The target was a HIT domain-containing protein.

Target sequence: MNLSDPKDCLYCTNNQTLDDLMIEIAPLSVSRLFLFKEQTYYGRCLVAYKEHVHDLNMLSDDERNAFMADVVKVTRAMQKVFNPQKINYGAYSDKLSHLHFHLAPKYEDGPDFGGTFTMNPQKVYLSEQEYKEMVEKIREAL

Starting minibinder sequence: SNGAIWAAKKKRIPQLMEALYESYMEKYGKLPPAELLIKLGKKSFKRIFKIMVGREPTEEEVKKAVKVIKEALRELGLEVKD

Predicted starting complex, target first:
């Protein structure tokens, strides 16, 4: 299985692994916005480009600017909802190359402030009602 | 509802305390001071409560959260005063 192949890509296939990891919040201009189910960094989202593209250098200037505008739109929504001290951005795609950014909010009272965020902490999971409310708050703030 | 959210928060507090514990251990390579983690856990609880519930937690809600925080830290092997 090669997650960078469209046939096996989580975003291209919308498979069970995607559903296990995240909840789709909304479409954006050129992206899909997801809430990550693991919530060590409370409010953590992903922004995935709409098409199967492996990296930023594969986008035209206009496509890249539109993608980064989507990322900033999410940053503004996260600031309204969560008021974090910082947002850490991560574009780690060695195994799953479909272009996506993690947006991990960081808090002075939370884990890893002042360091790098952990990609897969597997520590904090919310209830179904909490996920629903978080999705709604983010969606309303877009 | 507030009751459902409160019940979910009791489950989530141990998860958060483990994350704080491991964050400190990874950064400093030594056991975190229990008093520091209590302070951080209390602050984080209040912040998350306000975001999700839309009001500040009451003094009683904070006391209950601190009790759960202390229990979680004891489960992680820290000595914590009553």
């Amino acid at each position: 299985m090669n997650l960078s192949d469209p046939k096996d890509c989580l975003y291209c296939t919308n498979n069970q692994t995607l559903d296990d990891l995240m909840i789709e919040i909304a479409p954006l201009s050129v992206s899909r916005l997801f809430l990550f189910k693991e919530q060590t960094y409370y409010g953590r989202c992903l922004v995935a480009y709409k098409e199967h593209v492996h990296d930023l250098n594969m986008l035209s200037d206009d496509e890249r600017n539109a993608f980064m505008a989507d990322v900033v739109k999410v940053t503004r929504a996260m600031q309204k909802v969560f008021n974090p001290q910082k947002i850490n951005y991560g574009a780690y795609s060695d195994k799953l190359s479909h272009l996506h950014f993690h947006l991990a909010p960081k808090y002075e009272d939370g884990p890893d402030f002042g360091g790098t965020f952990t990609m897969n902490p597997q520590k904090v999971y919310l209830s179904e009602q909490e996920y629903k409310e978080m999705v709604e708050k983010i969606r309303e703030a877009l | 509802s507030n009751g459902a959210i409160w019940a979910a928060k009791k489950k989530r507090i141990p998860q958060l305390m483990e994350a704080l514990y491991e964050s400190y251990m990874e950064k400093y390579g030594k056991l975190p001071p229990a008093e520091l983690l209590i302070k951080l856990g209390k602050k984080s609880f209040k912040r998350i409560f306000k975001i999700m519930v839309g009001r500040e937690p009451t003094e009683e809600e904070v006391k209950k959260a601190v009790k759960v925080i202390k229990e979680a830290l004891r489960e992680l092997g820290l000595e914590v005063k009553d």

Every structure and every effect on binding described here came from computational prediction, not from measurement.

The K27G mutant's predicted affinity sank below that of the starting sequence, which remained the working design. Lys27, on the binder's first helix, had only grazed target Phe113, and glycine made no lasting contact. Further along the helix, binder Gln15 lost its hydrogen bond to the backbone of target Lys123. Glycine is a poor helix former, so the cost may have come from a looser helix.

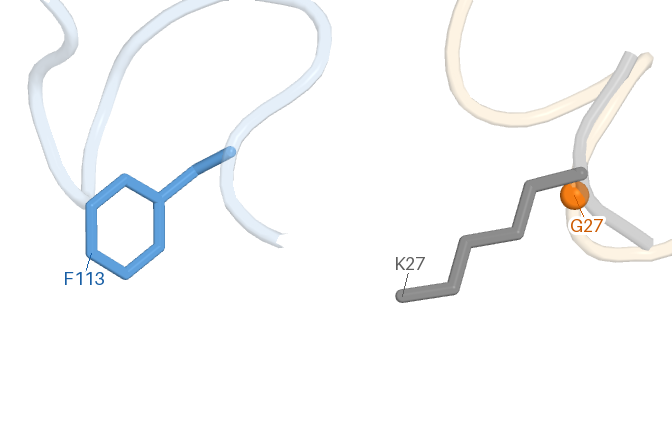
K27G beside target Phe113, with the old side chain in gray, the new one in orange and the target's residues in blue. Throughout, dashed lines are the polar contacts of just the one model drawn; a bond that most other predictions lack is treated as absent in the text.

The I48L mutant was set against the working design, and its modelled binding was far inferior. Ile48, on the binder's second helix, had rested against target Tyr42, whereas with leucine the binder could not be placed reliably. The two side chains are isomers, which suggests that shape mattered here as well as hydrophobicity.

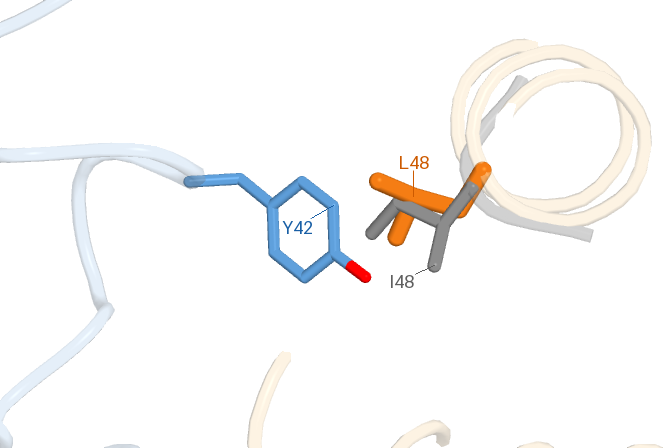
I48L next to target Tyr42.

For L20S/S23K, the computed affinity declined steeply. On the first helix, Leu20 had covered Gly110 and Pro111 of a target loop, while Ser23 sat against Pro111 and hydrogen-bonded to the side chain and backbone of target Asp112. The mutant had no well-defined binding mode. Losing the leucine's nonpolar surface or crowding a lysine into the serine's place could each have been responsible.

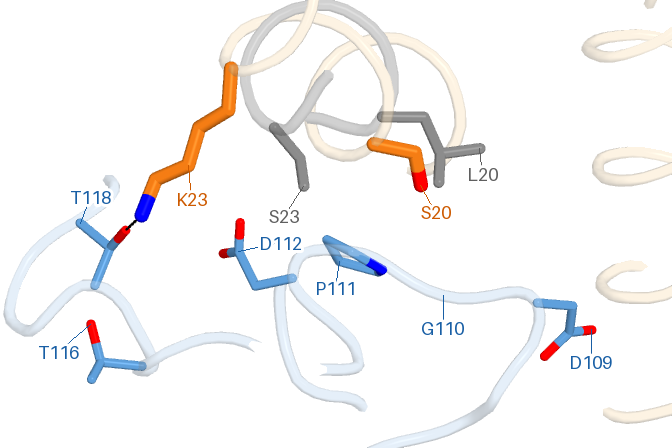
L20S/S23K with the target loop from Asp109 to Asp112.

The L20Y mutant's expected affinity fell far below the working design's. The tyrosine still lay on target Gly110 and Pro111, and even hydrogen-bonded to the backbone of target Asp109. However, binder Ala19 and Ser23 both lost their packing against that loop. The larger ring probably pushed the helix out of a close fit, at a price the new bond could not repay.

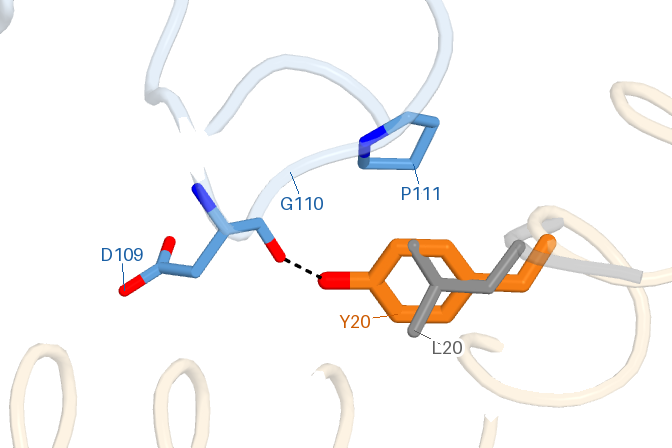
L20Y with target Asp109, Gly110 and Pro111.

Compared with the working design, Q15V/A19W was predicted to bind much more weakly. Valine kept Gln15's packing on target Lys123 and Val124 but could not replace its hydrogen bonds to the target backbone at Lys123 and Tyr125. One turn along, Ala19 had touched only target Pro111, whereas tryptophan also reached target Thr40, Asp112, Pro121 and Lys123. Binder Leu20 and Ser23 came off Pro111, so both crowding and lost hydrogen bonding were plausible causes.

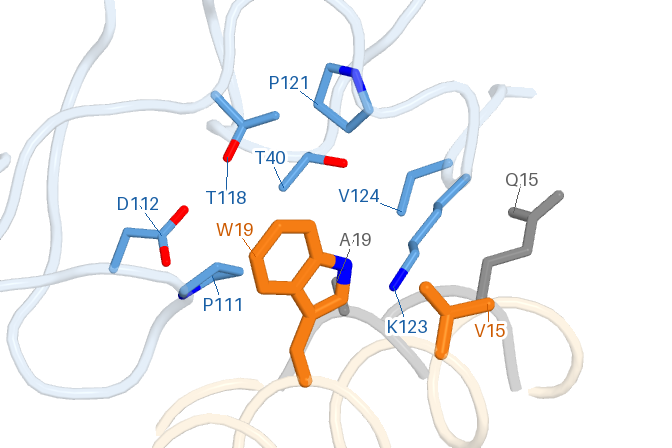
Q15V/A19W among target residues including Thr40, Pro111, Lys123 and Val124.

For A8S/I51H, the modelled affinity declined. Serine gave up Ala8's contact with target Glu130. On the second helix, histidine kept Ile51's packing against target Tyr42 and Phe82 and added hydrogen bonds to the target backbone at Val81 and Phe82. Meanwhile, binder Ser44 lost its backbone hydrogen bond to target Asp109, and binder Met52 left target Glu133. The decline could not be assigned to either change alone.

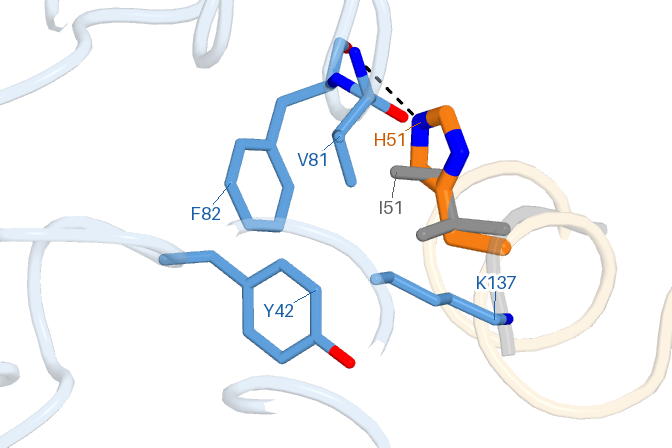
I51H with target Tyr42, Val81, Phe82 and Lys137.

The L16Q mutant's predicted affinity rose above that of the working design, and the change was carried forward. Leu16, on the first helix, had leaned on target Pro111, while glutamine lay against target Val124 instead. Binder Glu18 gained a salt bridge to target Lys123, although binder Ile51 lost touch with target Tyr42. The helix may have settled more comfortably against the target loop carrying Lys123 and Val124.

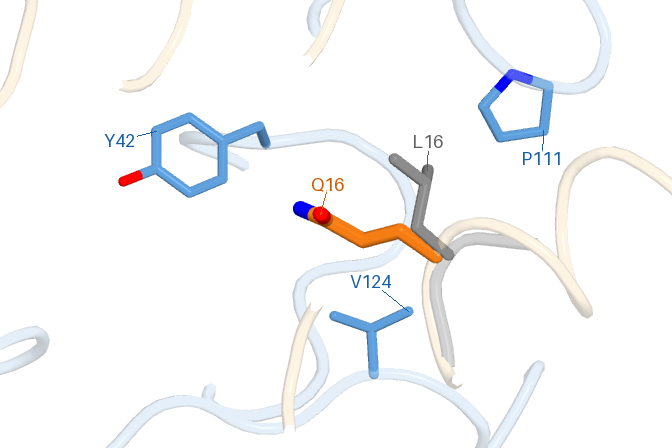
L16Q with target Tyr42, Pro111 and Val124.

Set against this new working design, A19I was far inferior in computed binding. Isoleucine kept the alanine's contact with target Pro111 and added target Thr40 and Lys123. Its neighbours suffered, however: binder Gln15 lost its packing on Lys123 and its bond to the backbone of target Tyr125, and binder Gln16 left target Val124. Like the tryptophan before it, a larger residue here seemed to prop the helix away from the surface.

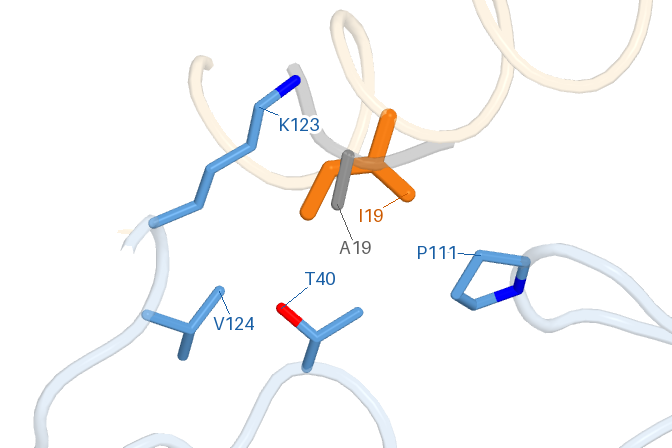
A19I with target Thr40, Pro111, Lys123 and Val124.

For K43D, the expected affinity held about steady, and the change was not kept. Lysine and aspartate at this second-helix position both touched target Asp109. Placing one acid beside another might have been costly, but the lysine had formed no salt bridge, and its charge apparently contributed little.

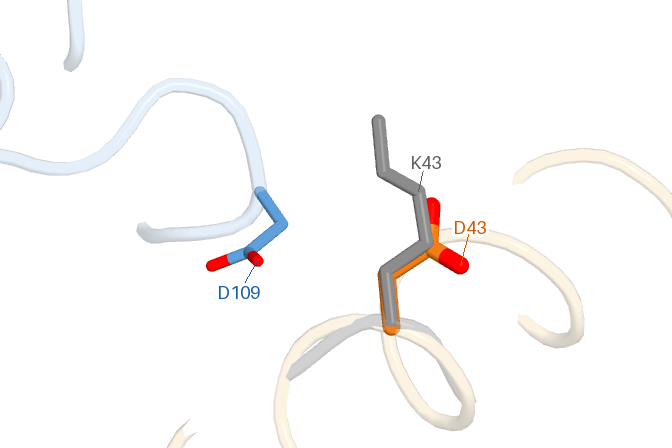
K43D beside target Asp109.

The E22K mutant's predicted affinity stayed roughly level with that of the working design, which kept its glutamate. The change removed a salt bridge from the first helix to target Lys123, and the new lysine found no stable partner. Elsewhere, binder Ile51 picked up target Val81 and binder Met52 lost target Tyr42. The bridge was probably worth little, as is common where water competes for the charges.

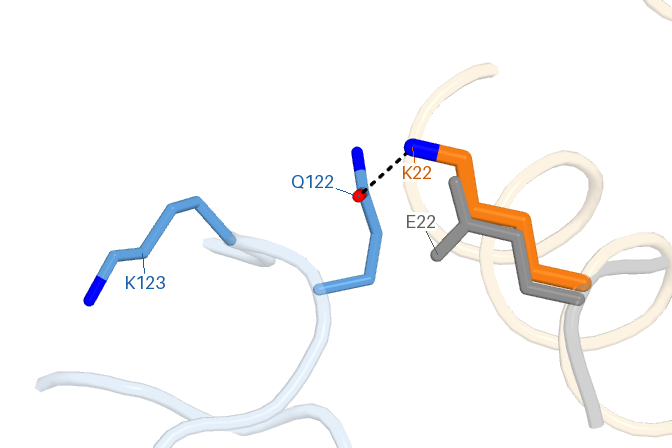
E22K near target Gln122 and Lys123.

When I51F was compared with the working design, its modelled binding was inferior. Ile51 had packed against target Phe82, and phenylalanine spread further, onto target Tyr42, Val81, Met134 and Lys137. The adjacent binder Met52 lost its own contacts with Tyr42 and Lys137, so the ring appeared to gain its surface at a neighbour's expense.

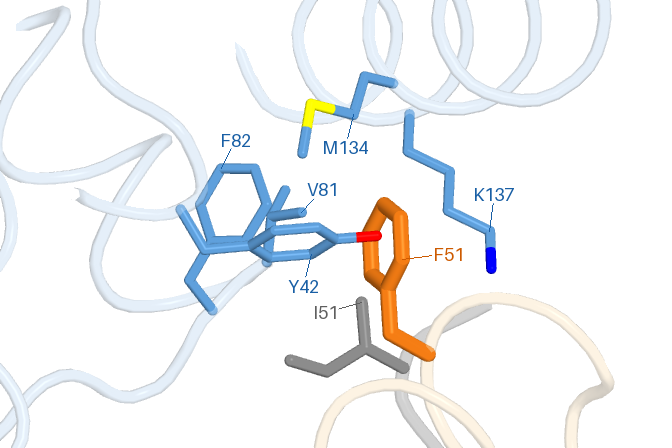
I51F with target Tyr42, Val81, Phe82, Met134 and Lys137.

For E18P, the computed affinity dropped. Glu18 had lain along target Lys123 and formed a salt bridge with it, and proline did neither. Proline also lacks the amide hydrogen that a helix needs, so distortion of the first helix may have added to the loss.

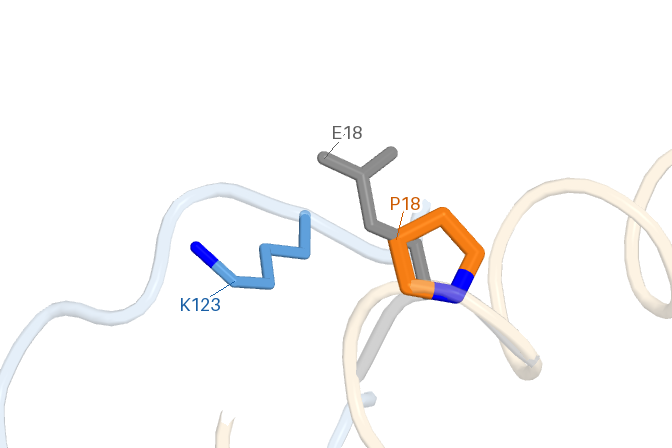
E18P beside target Lys123.

The predicted affinity of E26R/I51N climbed above the working design's, and both changes were carried forward. Binder Glu26 had held a negative charge close to target Asp112, and arginine turned that likely repulsion into a salt bridge. At binder position 51, asparagine kept the contact with target Phe82 and hydrogen-bonded to its backbone without adding bulk. Both made chemical sense, but neither was tested alone.

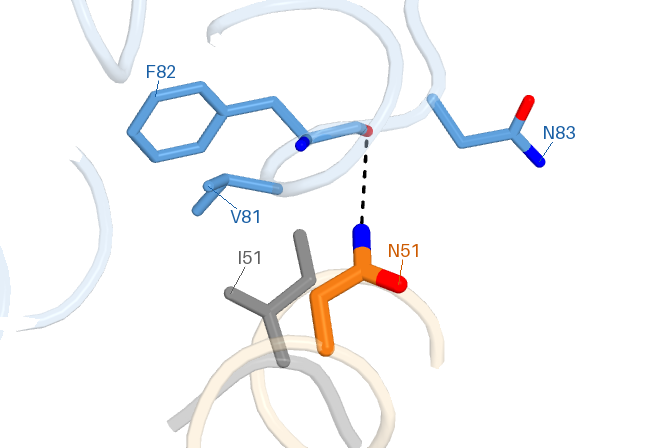
I51N with target Val81, Phe82 and Asn83.

Against the updated working design, R47V was computed to bind far less well. Arg47, on the second helix, had rested on target Tyr107 while pairing with target Asp109. Valine has neither the reach nor the charge for that, which probably explains why no convincing complex emerged.

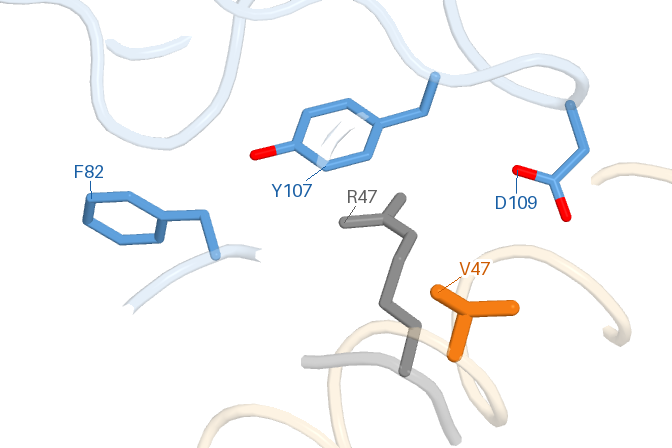
R47V with target Phe82, Tyr107 and Asp109.

For Q15L/L20Y, the expected affinity fell sharply. Leucine only brushed target Lys123 and Val124, where Gln15 had packed, and its side chain could not bond to the backbone of target Tyr125. Tyrosine covered target Asp109 as well as Leu20's former partners, Gly110 and Pro111. Since L20Y had already been very damaging alone, the share due to Q15L remained uncertain.

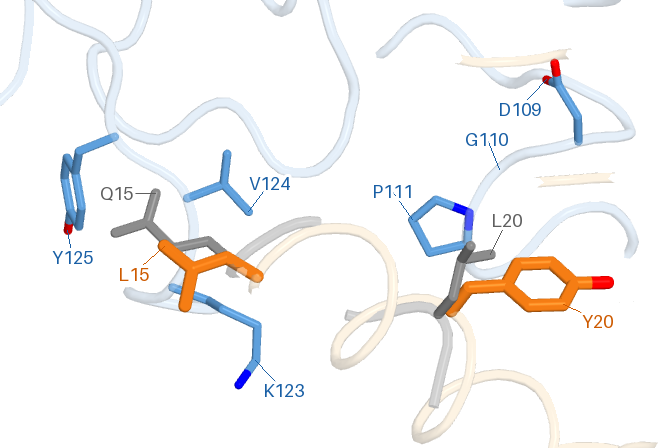
Q15L/L20Y with target Asp109 to Pro111 and Lys123 to Tyr125.

The L20F/N51L mutant's modelled affinity sank far below the working design's. Phenylalanine touched target Asp109 and Gly110 but lost Leu20's hold on Pro111. Leucine traded Asn51's hydrogen bond to the backbone of target Phe82 for packing on target Tyr42, Met134 and Lys137. Binder Gln15, Gln16 and Glu18 all shed contacts with target Lys123 or Val124, suggesting that the binder had shifted. This fitted a poor tolerance for rings at binder position 20, though N51L may have contributed.

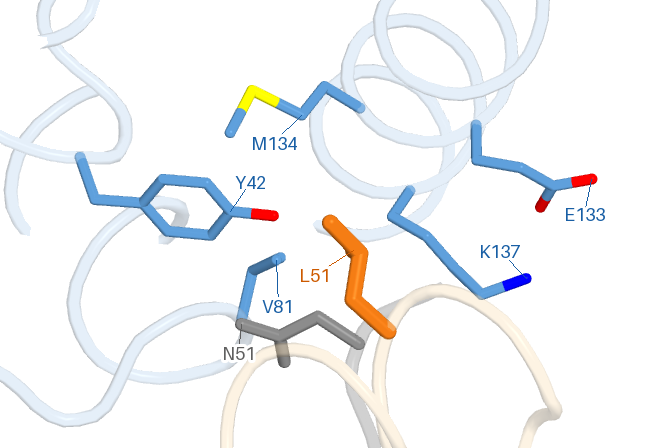
N51L near target Tyr42, Met134 and Lys137, with the old binder laid onto the new pose.

Weighed against the working design, R12K/S23V was far inferior in predicted binding. Arg12, on the first helix, had lain on target Leu126 and formed a salt bridge with target Glu130, while Ser23 had hydrogen-bonded to the backbone of target Asp112. The mutant found no reliable position on the target. Lysine keeps the charge but lacks the flat guanidinium group, and valine has no hydroxyl, so either change could have been responsible.

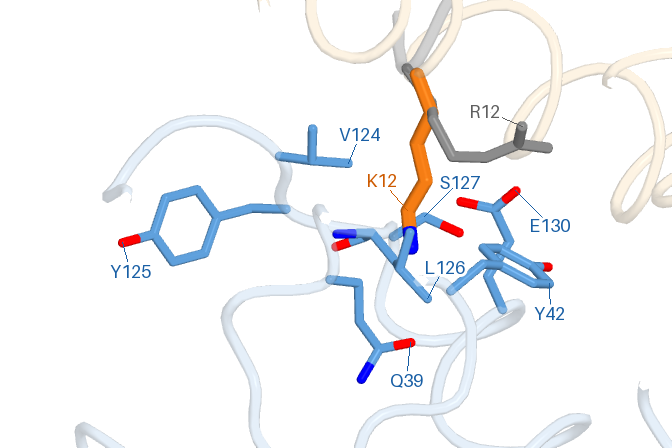
R12K near target Val124, Leu126 and Glu130, with the mutant laid onto the earlier design's pose.

For R47H, the computed affinity declined heavily. Histidine stayed on target Tyr107, touched target Asn83 and bonded to the backbone of target Phe82, but Arg47's salt bridge to target Asp109 was gone. A regained backbone hydrogen bond from binder Ser44 to Asp109 did not compensate. Together with R47V, this pointed to a need for a long, positively charged side chain.

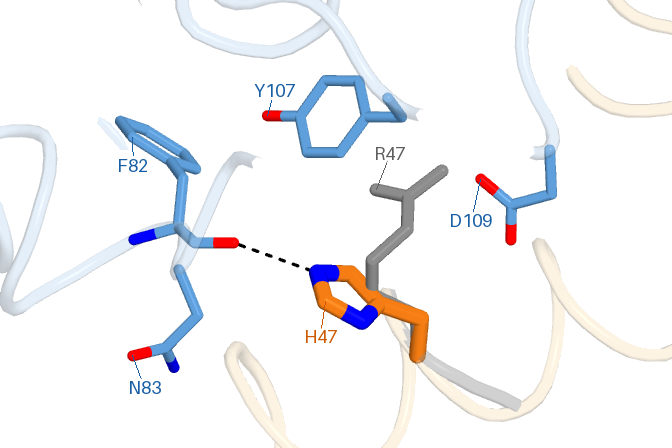
R47H with target Phe82, Asn83, Tyr107 and Asp109.

The M52E mutant's predicted affinity rose above the working design's, and the change was kept. Met52, on the second helix, had packed against target Tyr42, Met134 and Lys137. Glutamate retained the Tyr42 contact and added a hydrogen bond to it. Binder Asn51 also bonded to Tyr42, releasing the backbone of target Phe82, and binder Arg26 gained a hydrogen bond to target Thr118. These polar contacts presumably outweighed the new carboxylate's proximity to target Glu130.

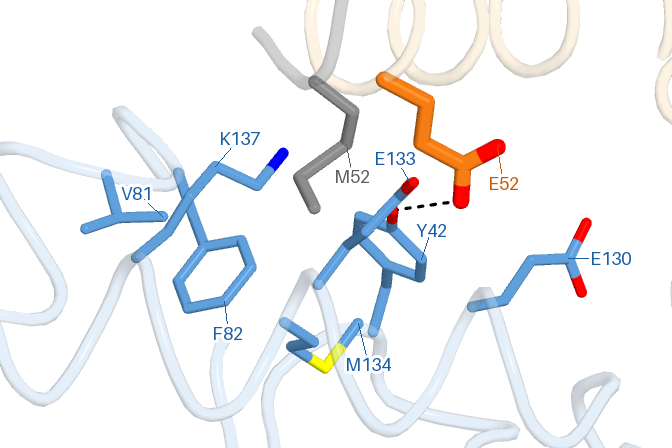
M52E among target residues including Tyr42, Glu130, Met134 and Lys137.

That mutant, L16Q/E26R/I51N/M52E relative to the start, was the best overall. Its interface was modelled with confidence, and it was predicted to bind far better than the starting design.

Final sequence: SNGAIWAAKKKRIPQQMEALYESYMRKYGKLPPAELLIKLGKKSFKRIFKNEVGREPTEEEVKKAVKVIKEALRELGLEVKD

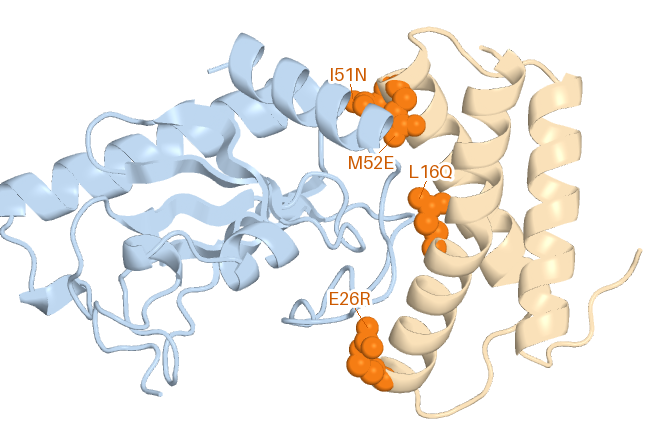
The whole final complex, with the target in pale blue, the binder in pale orange and the side chains that differ from the start as orange spheres.

The predictions favored a binder whose first helix fitted closely against the target loop from Asp109 to Asp112, with a small alanine at binder position 19, leucine at 20 and probably serine at 23. Glutamine at 16 and glutamate at 18 suited the target's Val124 and Lys123. Binder Arg12 and Gln15 also looked worth keeping, although, like Ser23, they were changed only in pairs. On the second helix, the predictions favored Arg47 reaching target Asp109, with the branched Ile48 and the hydrogen-bonding Glu52 on target Tyr42. Arg26 opposite target Asp112 and a compact, polar Asn51 were favored together.

Charge reversals at binder positions 22 and 43 made little predicted difference. The changes to avoid were extra bulk at 19, aromatic rings at 20 or 51, shorter residues at 47, leucine at 48, and helix breakers at 18 or 27. A larger side chain that touched more of the target repeatedly fared worse in the models when its neighbours lost their own contacts.